# Nanobody variants against a PIN domain protein

A tyrosine in a loop near the end of the chain stands out in this arginine-rich site on the target, a PIN domain-containing protein from Actinomycetes.

Target sequence: MGDRRRGRRPDGRTGPAARRASRRSSATSALTLQRRLVLDAGALIDIETTPRGETFRSCVKAFDDGYRPYLPTVVLAHVYRDRARQHPLRMVRRLCTLLPFTEQTADDVGRLLARSRTSDVVDAAVIVAAIEHNAAVLTSDPKDLAKIVSAAEYPVRLLTV

Starting nanobody: EVQLVESGGGLVQPGGSLRLSCAASGFSIDFAILSWVRQAPGKGLEWIGRIKLSGTKDYNPSLKSLVTISRDNSKNTLYLQMNSLRAEDTATYYCAREFRYDGYYFDIWGQGTTVTVSS

Folding the sequences together gives this model.
Amino acid sequence: MGDRRRGRRPDGRTGPAARRASRRSSATSALTLQRRLVLDAGALIDIETTPRGETFRSCVKAFDDGYRPYLPTVVLAHVYRDRARQHPLRMVRRLCTLLPFTEQTADDVGRLLARSRTSDVVDAAVIVAAIEHNAAVLTSDPKDLAKIVSAAEYPVRLLTV
Amino acid sequence: EVQLVESGGGLVQPGGSLRLSCAASGFSIDFAILSWVRQAPGKGLEWIGRIKLSGTKDYNPSLKSLVTISRDNSKNTLYLQMNSLRAEDTATYYCAREFRYDGYYFDIWGQGTTVTVSS
């Protein structure tokens, strides 16, 4: 029996904006279809080293489409040092929804680290944010996140920048 | 092989209450967004609500006063408590895992459990 239904969420009175049913499509680049994004440290470093590059432009595109990228504040703490060369990071953070590291986030991150048998709080926080917000992760090295994603047993999409 | 299996449906009198269960296997509900959805006979699907990884709950406004979603992570089980049931609440109730990348949709559905509200 186990038929898996893949289709739109039924129209309800509450919930996010109406969505359309989608079938898988491989014709368009994944980056051009990404609307909800979470930035990891590698994405911020790429924006710093390649200002106005593809990563930055993806953030601007999401913002213009009404989908502010998510930026966990622990990622910002990991990367940002208030240096002159980091002006591109100051620009992109104004486009983002900042996600604070709350007590609830700490609990969720701790459980994920235990399941994955890893210790990187920042990486786990990125994956928790991606699941909570139904977002893809912009990352420079998806291998660093793969063990954590596997342990979550949830299909978090990782987009290489 | 990920699965969702609903249970707890049955016949209930108007004004009564009922709690439905949704047991998950093949994945952990700790790190998922799970919804309840219902379909009355001859009608379309109606979204009831969801619980997110953080425990944040969103409800259909028309049902918010009548339903409560909860979960027990240790049992890998989602619950729907329904109160003050009326005949129009007769439906098949499904749980579903929300997954999306460019919109909302569900990638895993249960088979459903039927609730009949009748005298």
């Amino acid at each position: 029996m186990g038929d898996r239904r893949r289709g739109r969420r039924p129209d309800g009175r509450t919930g996010p904006a109406a969505r359309r049913a989608s079938r898988r499509s491989s014709a368009t680049s994944a980056l051009t279809l990404q609307r909800r994004l979470v930035l990891d440290a590698g994405a911020l470093i790429d924006i710093e080293t390649t200002p106005r590059g593809e990563t930055f432009r993806s953030c601007v595109k999401a913002f213009d489409d009404g989908y502010r990228p998510y930026l966990p504040t622990v990622v910002l703490a990991h990367v940002y040092r208030d240096r002159a060369r980091q002006h591109p990071l100051r620009m992109v953070r104004r486009l983002c929804t900042l996600l604070p590291f709350t007590e609830q986030t700490a609990d969720d991150v701790g459980r994920l680290l235990a399941r994955s048998r890893t210790s990187d709080v920042v990486d786990a926080a990125v994956i928790v944010a991606a699941i909570e917000h139904n977002a893809a992760v912009l990352t420079s090295d998806p291998k660093d996140l793969a063990k954590i994603v596997s342990a979550a047993e949830y299909p978090v999409r990782l987009l290489t920048v | 092989e990920v699965q969702l299996v609903e249970s707890g449906g049955g016949l209930v009198q108007p004004g009564g209450s009922l709690r439905l269960s949704c047991a998950a296997s093949g994945f952990s509900i700790d790190f998922a967004i799970l919804s309840w959805v219902r379909q009355a006979p001859g009608k379309g699907l109606e979204w009831i609500g969801r619980i997110k990884l953080s425990g944040t709950k969103d409800y259909n406004p028309s049902l918010k006063s009548l339903v409560t979603i909860s979960r027990d992570n240790s049992k890998n089980t989602l619950y729907l408590q329904m109160n003050s049931l009326r005949a129009e609440d007769t439906a098949t109730y499904y749980c579903a895992r929300e997954f999306r990348y460019d919109g909302y949709y569900f990638d895993i559905w249960g088979q459903g459990t039927t609730v009949t509200v009748s005298s």

Every structure and binding effect here is computed, not measured. Numbering runs sequentially along each chain, not by an antibody scheme, and residues are the binder's unless marked as the target's. The baseline is the best design so far.

## Trial 1

In CDR2, L53 packs against target D108 and I131 and makes a backbone hydrogen bond to target E132. In CDR3, G103 grazes target R36, and Y105 target R8 and S22. With L53→H, G103→A and Y105→W, would you expect a stronger or weaker binder?

Far weaker, by prediction, with no reliable pose. Losing the leucine's fit may matter, but no change is isolated.

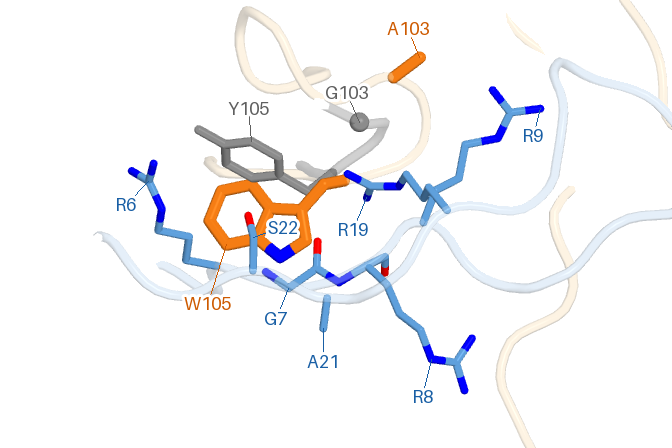
Y105→W and G103→A laid onto the earlier pose, with old side chains gray, new ones orange, and target residues including R8 and S22 blue. Only one of the repeated predictions is pictured each time, with dashes for its possible hydrogen bonds; the text counts only contacts that most of the models share.

## Trial 2

I33 in CDR1 brushes target I131, E132 and N134, while Y104 in CDR3 rests on target R9. Do I33→S and Y104→G make the binder stickier?

No, it is predicted to be less sticky. In a shifted pose, S33 only grazes target Y154, and G104 target R13. The smaller residues probably give up useful packing.

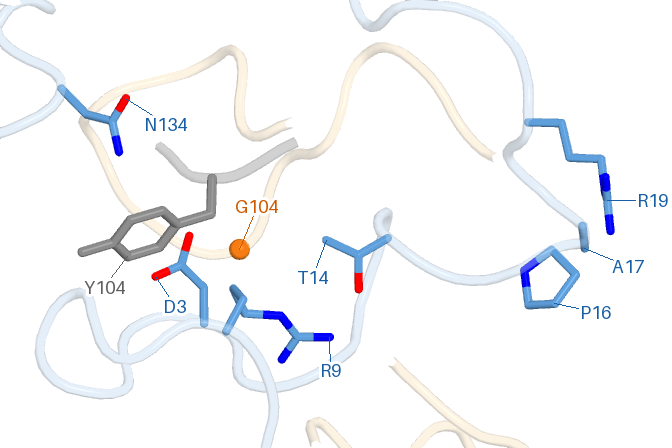
Y104→G, with target R9, T14 and P16.

## Trial 3

F99 in CDR3 lies against the target's loop residues Y154 and P155. Would the F99→D variant bind better or worse than the baseline?

Far worse in the prediction, and no dependable pose emerges. A short, charged aspartate is likely a poor partner for these rings, which offer a largely nonpolar surface.

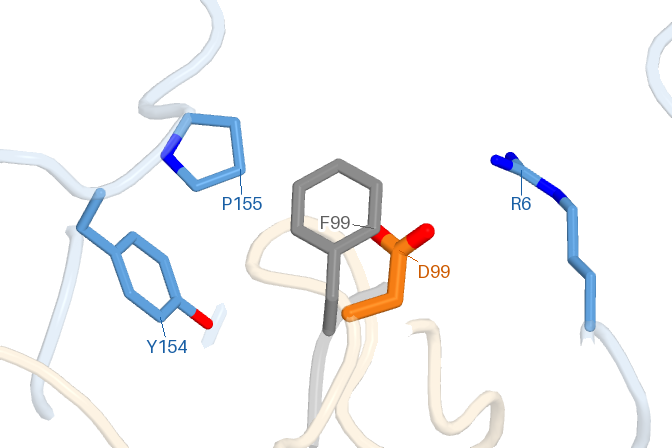
F99→D laid onto the earlier pose, with target Y154 and P155.

## Trial 4

Y101 in CDR3 packs against target Q34 and R157, G103 skims target R36, and Y104 leans on target R9. Would Y101→D, G103→P and Y104→G give a stronger or weaker binder?

A far weaker one is predicted, its placement uncertain. Losing aromatic packing and constraining the loop with proline could both contribute.

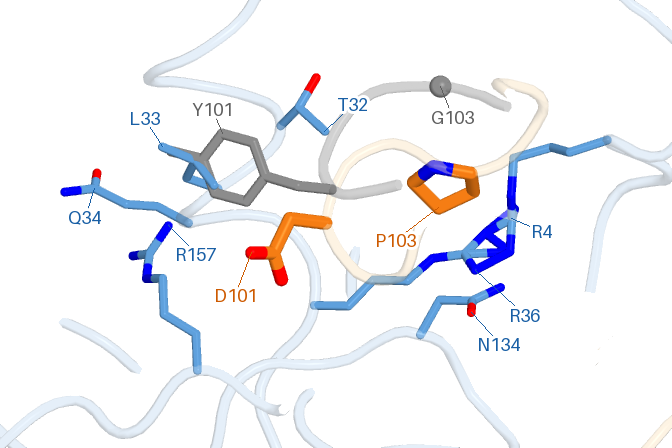
Y101→D and G103→P, with target Q34, R36 and R157.

## Trial 5

R100 in CDR3 rests on target N134, close to the positive charge of target R36. Does R100→F make the binder stickier?

Yes, stickier as modelled, and F100 joins the baseline. The pose shifts, and F100 makes a backbone hydrogen bond to target N134 as E98 loses its bond there. L53 gains packing on target V128 and E132, and F99 on target R157. Relief of repulsion between the arginines is the likely benefit.

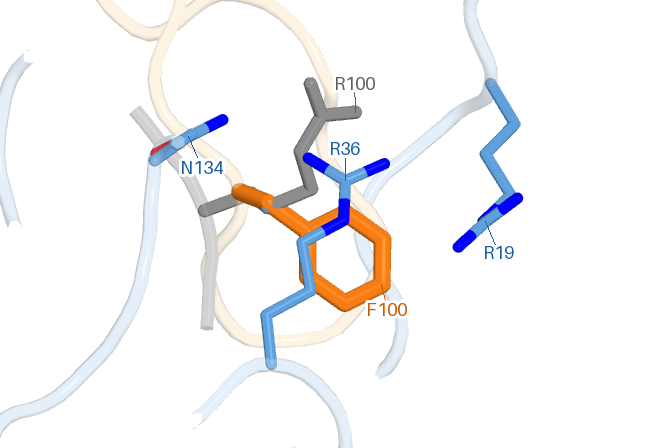
R100→F, with target R36 and N134.

## Trial 6

Y101 now sits against target R157, and Y104 against target R6 and A21. Would a variant with Y101→D and Y104→D bind better or worse than the baseline?

Far worse, as computed. D101 only skims target Q34, D104 skims target A17, and F99 loses its packing on target Y154. Even among arginines, negative charge seems no substitute for these rings.

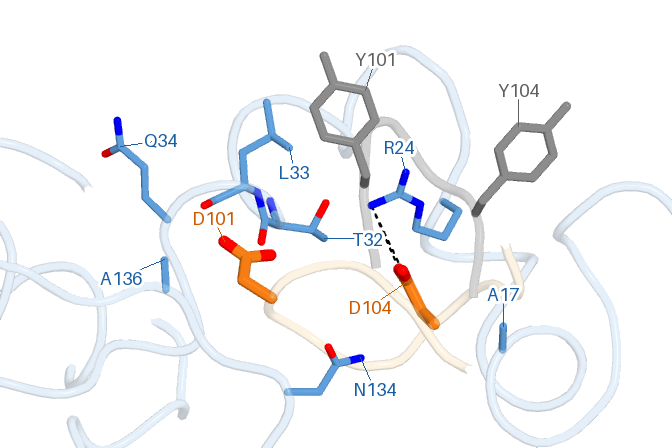
Y104→D and Y101→D with target A17 and Q34, the old binder laid onto the new pose.

## Trial 7

In CDR3, D102 grazes target R23, F106 packs against target A18, and D107 brushes target P155. After D102→P, F106→Y and D107→E, would you call the binder stronger or weaker?

Weaker, by prediction. E107 forms a backbone hydrogen bond with target R19, but P102 and Y106 make only glancing contacts. Packing lost in the shifted pose, F31 on target A152 and F99 on target R157, may contribute.

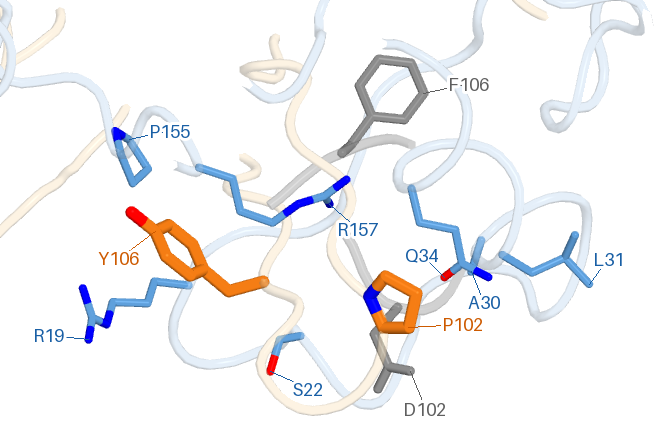
D102→P and F106→Y with target R19, S22 and Q34, the old binder laid onto the new pose.

## Trial 8

Y101 lies against target R157. Does Y101→D alone make the binder stickier?

No, less sticky in the prediction. The aspartate hardly reaches target R157 and forms no salt bridge. A broad ring probably suits the arginine's long side chain better here.

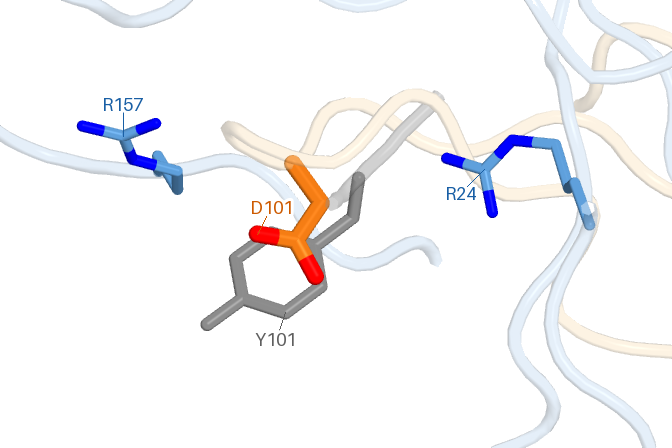
Y101→D, with target R24 and R157.

## Trial 9

Y105 packs against target R19 and hydrogen-bonds to it. Would the Y105→A variant bind better or worse than the baseline?

Neither: predicted binding is about the same, and the baseline keeps Y105. Alanine makes no lasting contact, which suggests that the tyrosine's hold on target R19 adds little.

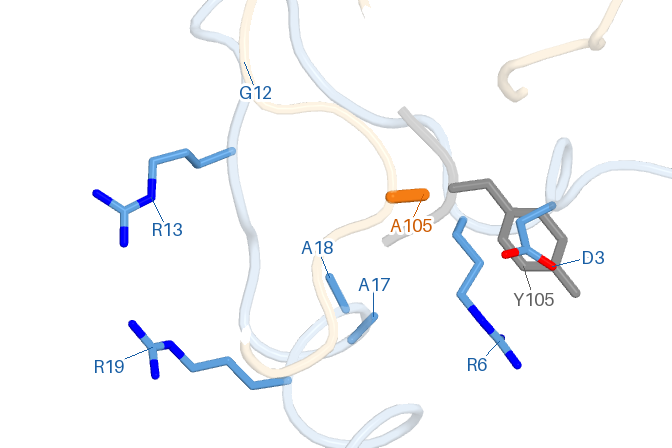
Y105→A, with target A18 and R19.

## Trial 10

S54 in CDR2 hydrogen-bonds to target E132 through backbone and side chain, while D102 brushes target R23. Would S54→H and D102→S make a stronger or weaker binder?

Weaker, as modelled. H54 meets target Q104 and hydrogen-bonds to target D108 instead, and S102 finds no steady partner. K52 loses packing on target E132, and L53 on target D108 and V128, so the bulkier histidine may unseat CDR2.

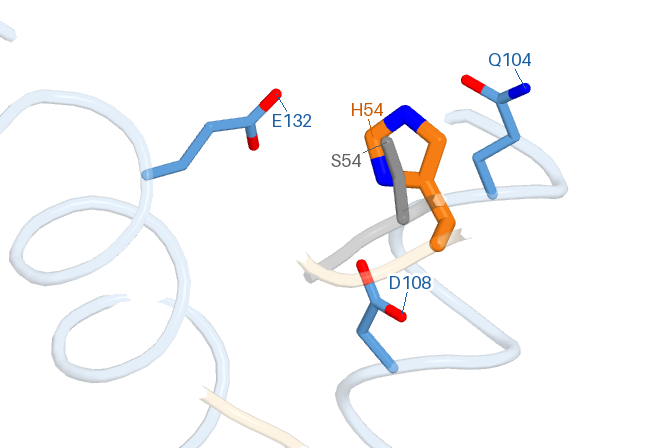
S54→H with target Q104, D108 and E132, the old binder laid onto the new pose.

## Trial 11

G103 has no lasting contact, and Y105 holds target R19. Do G103→Q and Y105→D make the binder stickier?

No, it is computed to be less sticky. Neither new residue engages the target steadily, and Y101 slips off target R157. Since alanine is tolerated at 105, the added charge or the loss of glycine's flexibility is a likelier cause than the missing ring.

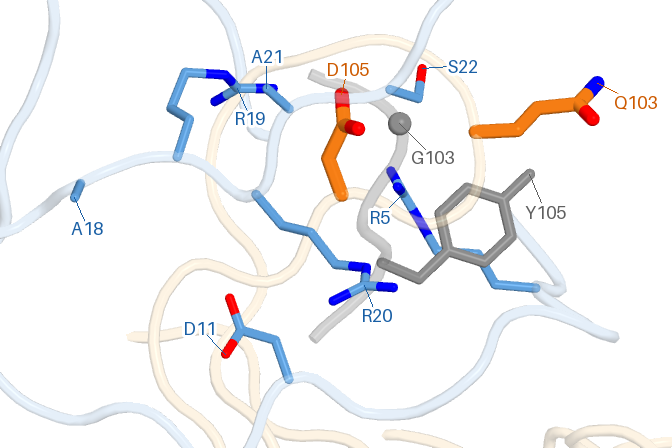
Y105→D and G103→Q, with target R19, R20 and S22.

## Trial 12

F99 packs against target Y154, P155 and R157. Would the F99→L variant bind better or worse than the baseline?

Worse, by prediction. Leucine stays on target Y154 and P155 and adds a backbone hydrogen bond to target N134, but loses target R157. With aspartate also faring poorly, this position appears to favor a large aromatic side chain.

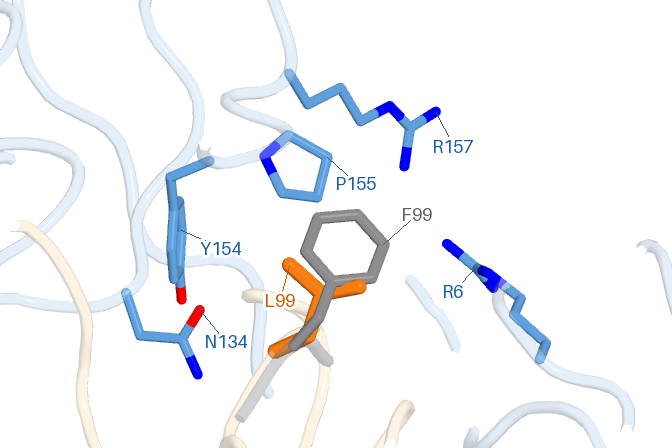
F99→L, with target N134, Y154, P155 and R157.

## Trial 13

Y104 rests on target R6 and A21, Y105 holds target R19, and D107 skims target P155. With Y104→F, Y105→H and D107→T, would you expect a stronger or weaker binder?

Far weaker, as computed. The binder takes a different pose, in which the new residues only graze the target between R20 and S25. Which change drives the move is unclear.

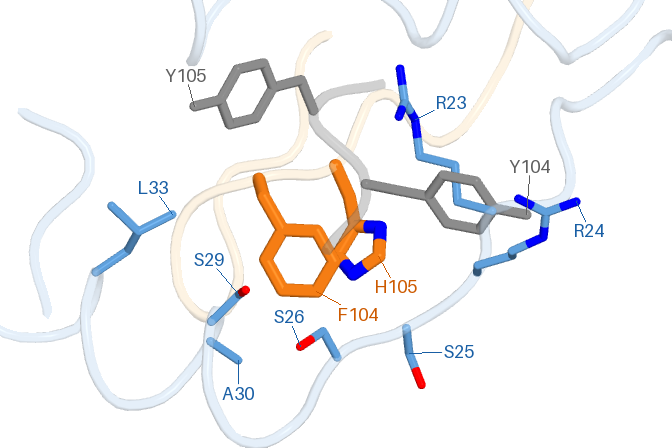
Y105→H and Y104→F with target R23, R24 and S25, the old binder laid onto the new pose.

## Trial 14

F27 in CDR1 lightly touches target E153, as D102 does target R23. Do F27→M and D102→N make the binder stickier?

Yes, stickier by prediction, and both enter the baseline. Their own contacts remain faint and do not explain the gain. It may come from the shifted pose, where F31 trades target A152 for target I131 and R97 gains packing on target P155.

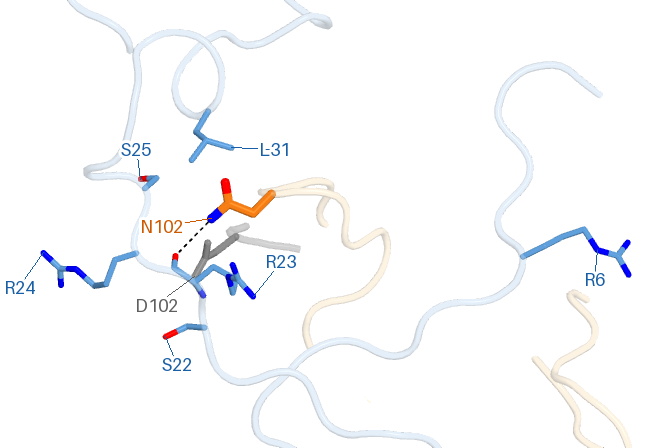
D102→N, with target R23, R24 and S25.

## Trial 15

F99 covers target Y154, P155 and R157, Y104 now grazes target R20 and R23, and F106 rests on target P10. Would a variant with F99→N, Y104→D and F106→L bind better or worse than the baseline?

Far worse, as modelled. D104 forms a salt bridge with target R36, but N99 makes only faint contacts and L106 none that last. The lost aromatic packing probably outweighs the new charge pair.

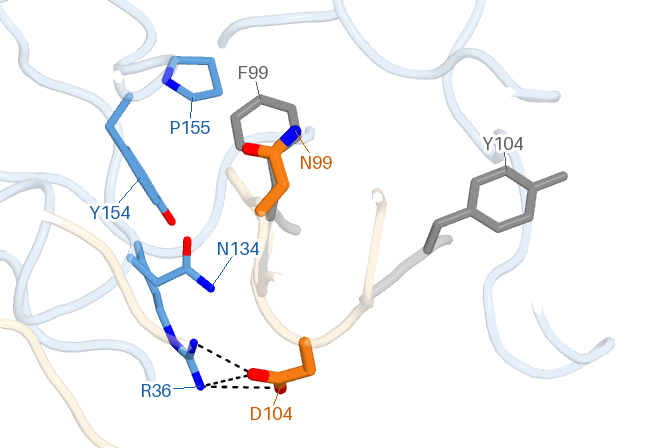
Y104→D and F99→N with target R36, Y154 and P155, the old binder laid onto the new pose.

## Trial 16

K52 in CDR2 lies against target E132. In CDR3, E98 makes a backbone hydrogen bond to target Y154, and Y101 leans on target R157. Would K52→N, E98→L and Y101→L give a stronger or weaker binder?

A far weaker one is predicted, with no trustworthy pose. Disturbing both loops may be too costly, though the effects cannot be separated.

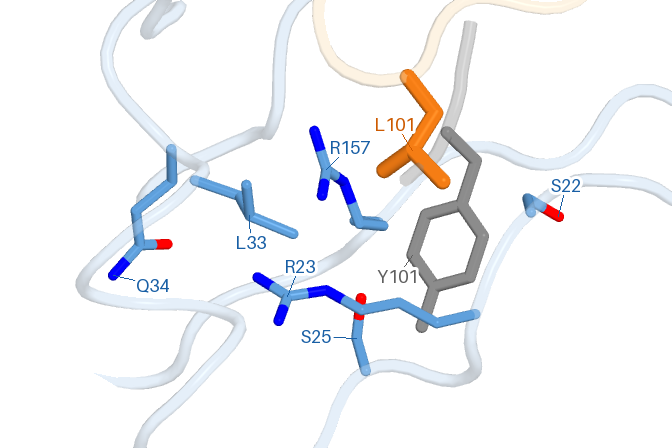
Y101→L, with target L33, Q34 and R157.

## Trial 17

F100 makes a backbone hydrogen bond to target N134, N102 brushes target R24 and S25, and F106 sits on target P10. Do F100→E, N102→L and F106→Y make the binder stickier?

Yes, stickier as computed, and all three are kept. E100 retains the backbone bond and forms salt bridges with target R35 and R36. L102 packs against target L33, and Y106 stays on target P10. The progression at 100 from positive to neutral to negative suggests that charge matching helps, although this trial does not isolate it.

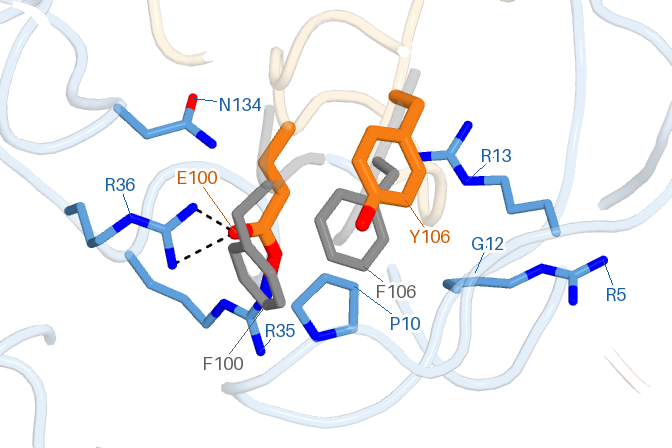
F106→Y and F100→E, with target P10, R35 and R36.

## What does this target want from a binder?

The best design comes from trial 17. It differs from the start by F27→M, R100→E, D102→L and F106→Y, and is predicted to bind far better, with a confidently modelled interface.

Final sequence: EVQLVESGGGLVQPGGSLRLSCAASGMSIDFAILSWVRQAPGKGLEWIGRIKLSGTKDYNPSLKSLVTISRDNSKNTLYLQMNSLRAEDTATYYCAREFEYLGYYYDIWGQGTTVTVSS

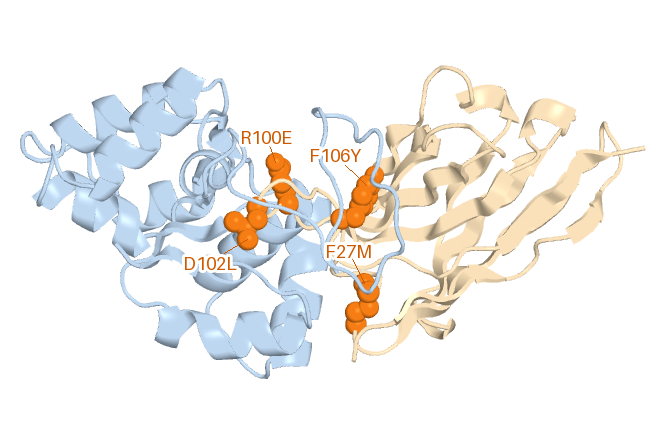
The final complex, with the target pale blue, the binder pale orange, and side chains that differ from the start as orange spheres.

In CDR3, the predictions favor phenylalanine at 99 against target Y154, P155 and R157, and tyrosine at 101 against target R157. Single changes support both. They also favor an acid at 100 facing target R35 and R36 and a nonpolar residue at 102 beside target L33, though these are tested only together, along with tyrosine at 106.

CDR1 and CDR2 hold the target's helices in the model. D30 pairs with target R111 and R115, the nonpolar F31 and L53 pack around target I131, and the small, polar S54 hydrogen-bonds to target E132.

The predictions argue against positive charge at 100 and, less directly, against bulk at 54. They also discourage adding acids simply because the target is rich in arginine: every variant with aspartate at 99, 101, 104 or 105 fares worse. Negative charge seems to pay where it reaches a partner while leaving the aromatic packing intact.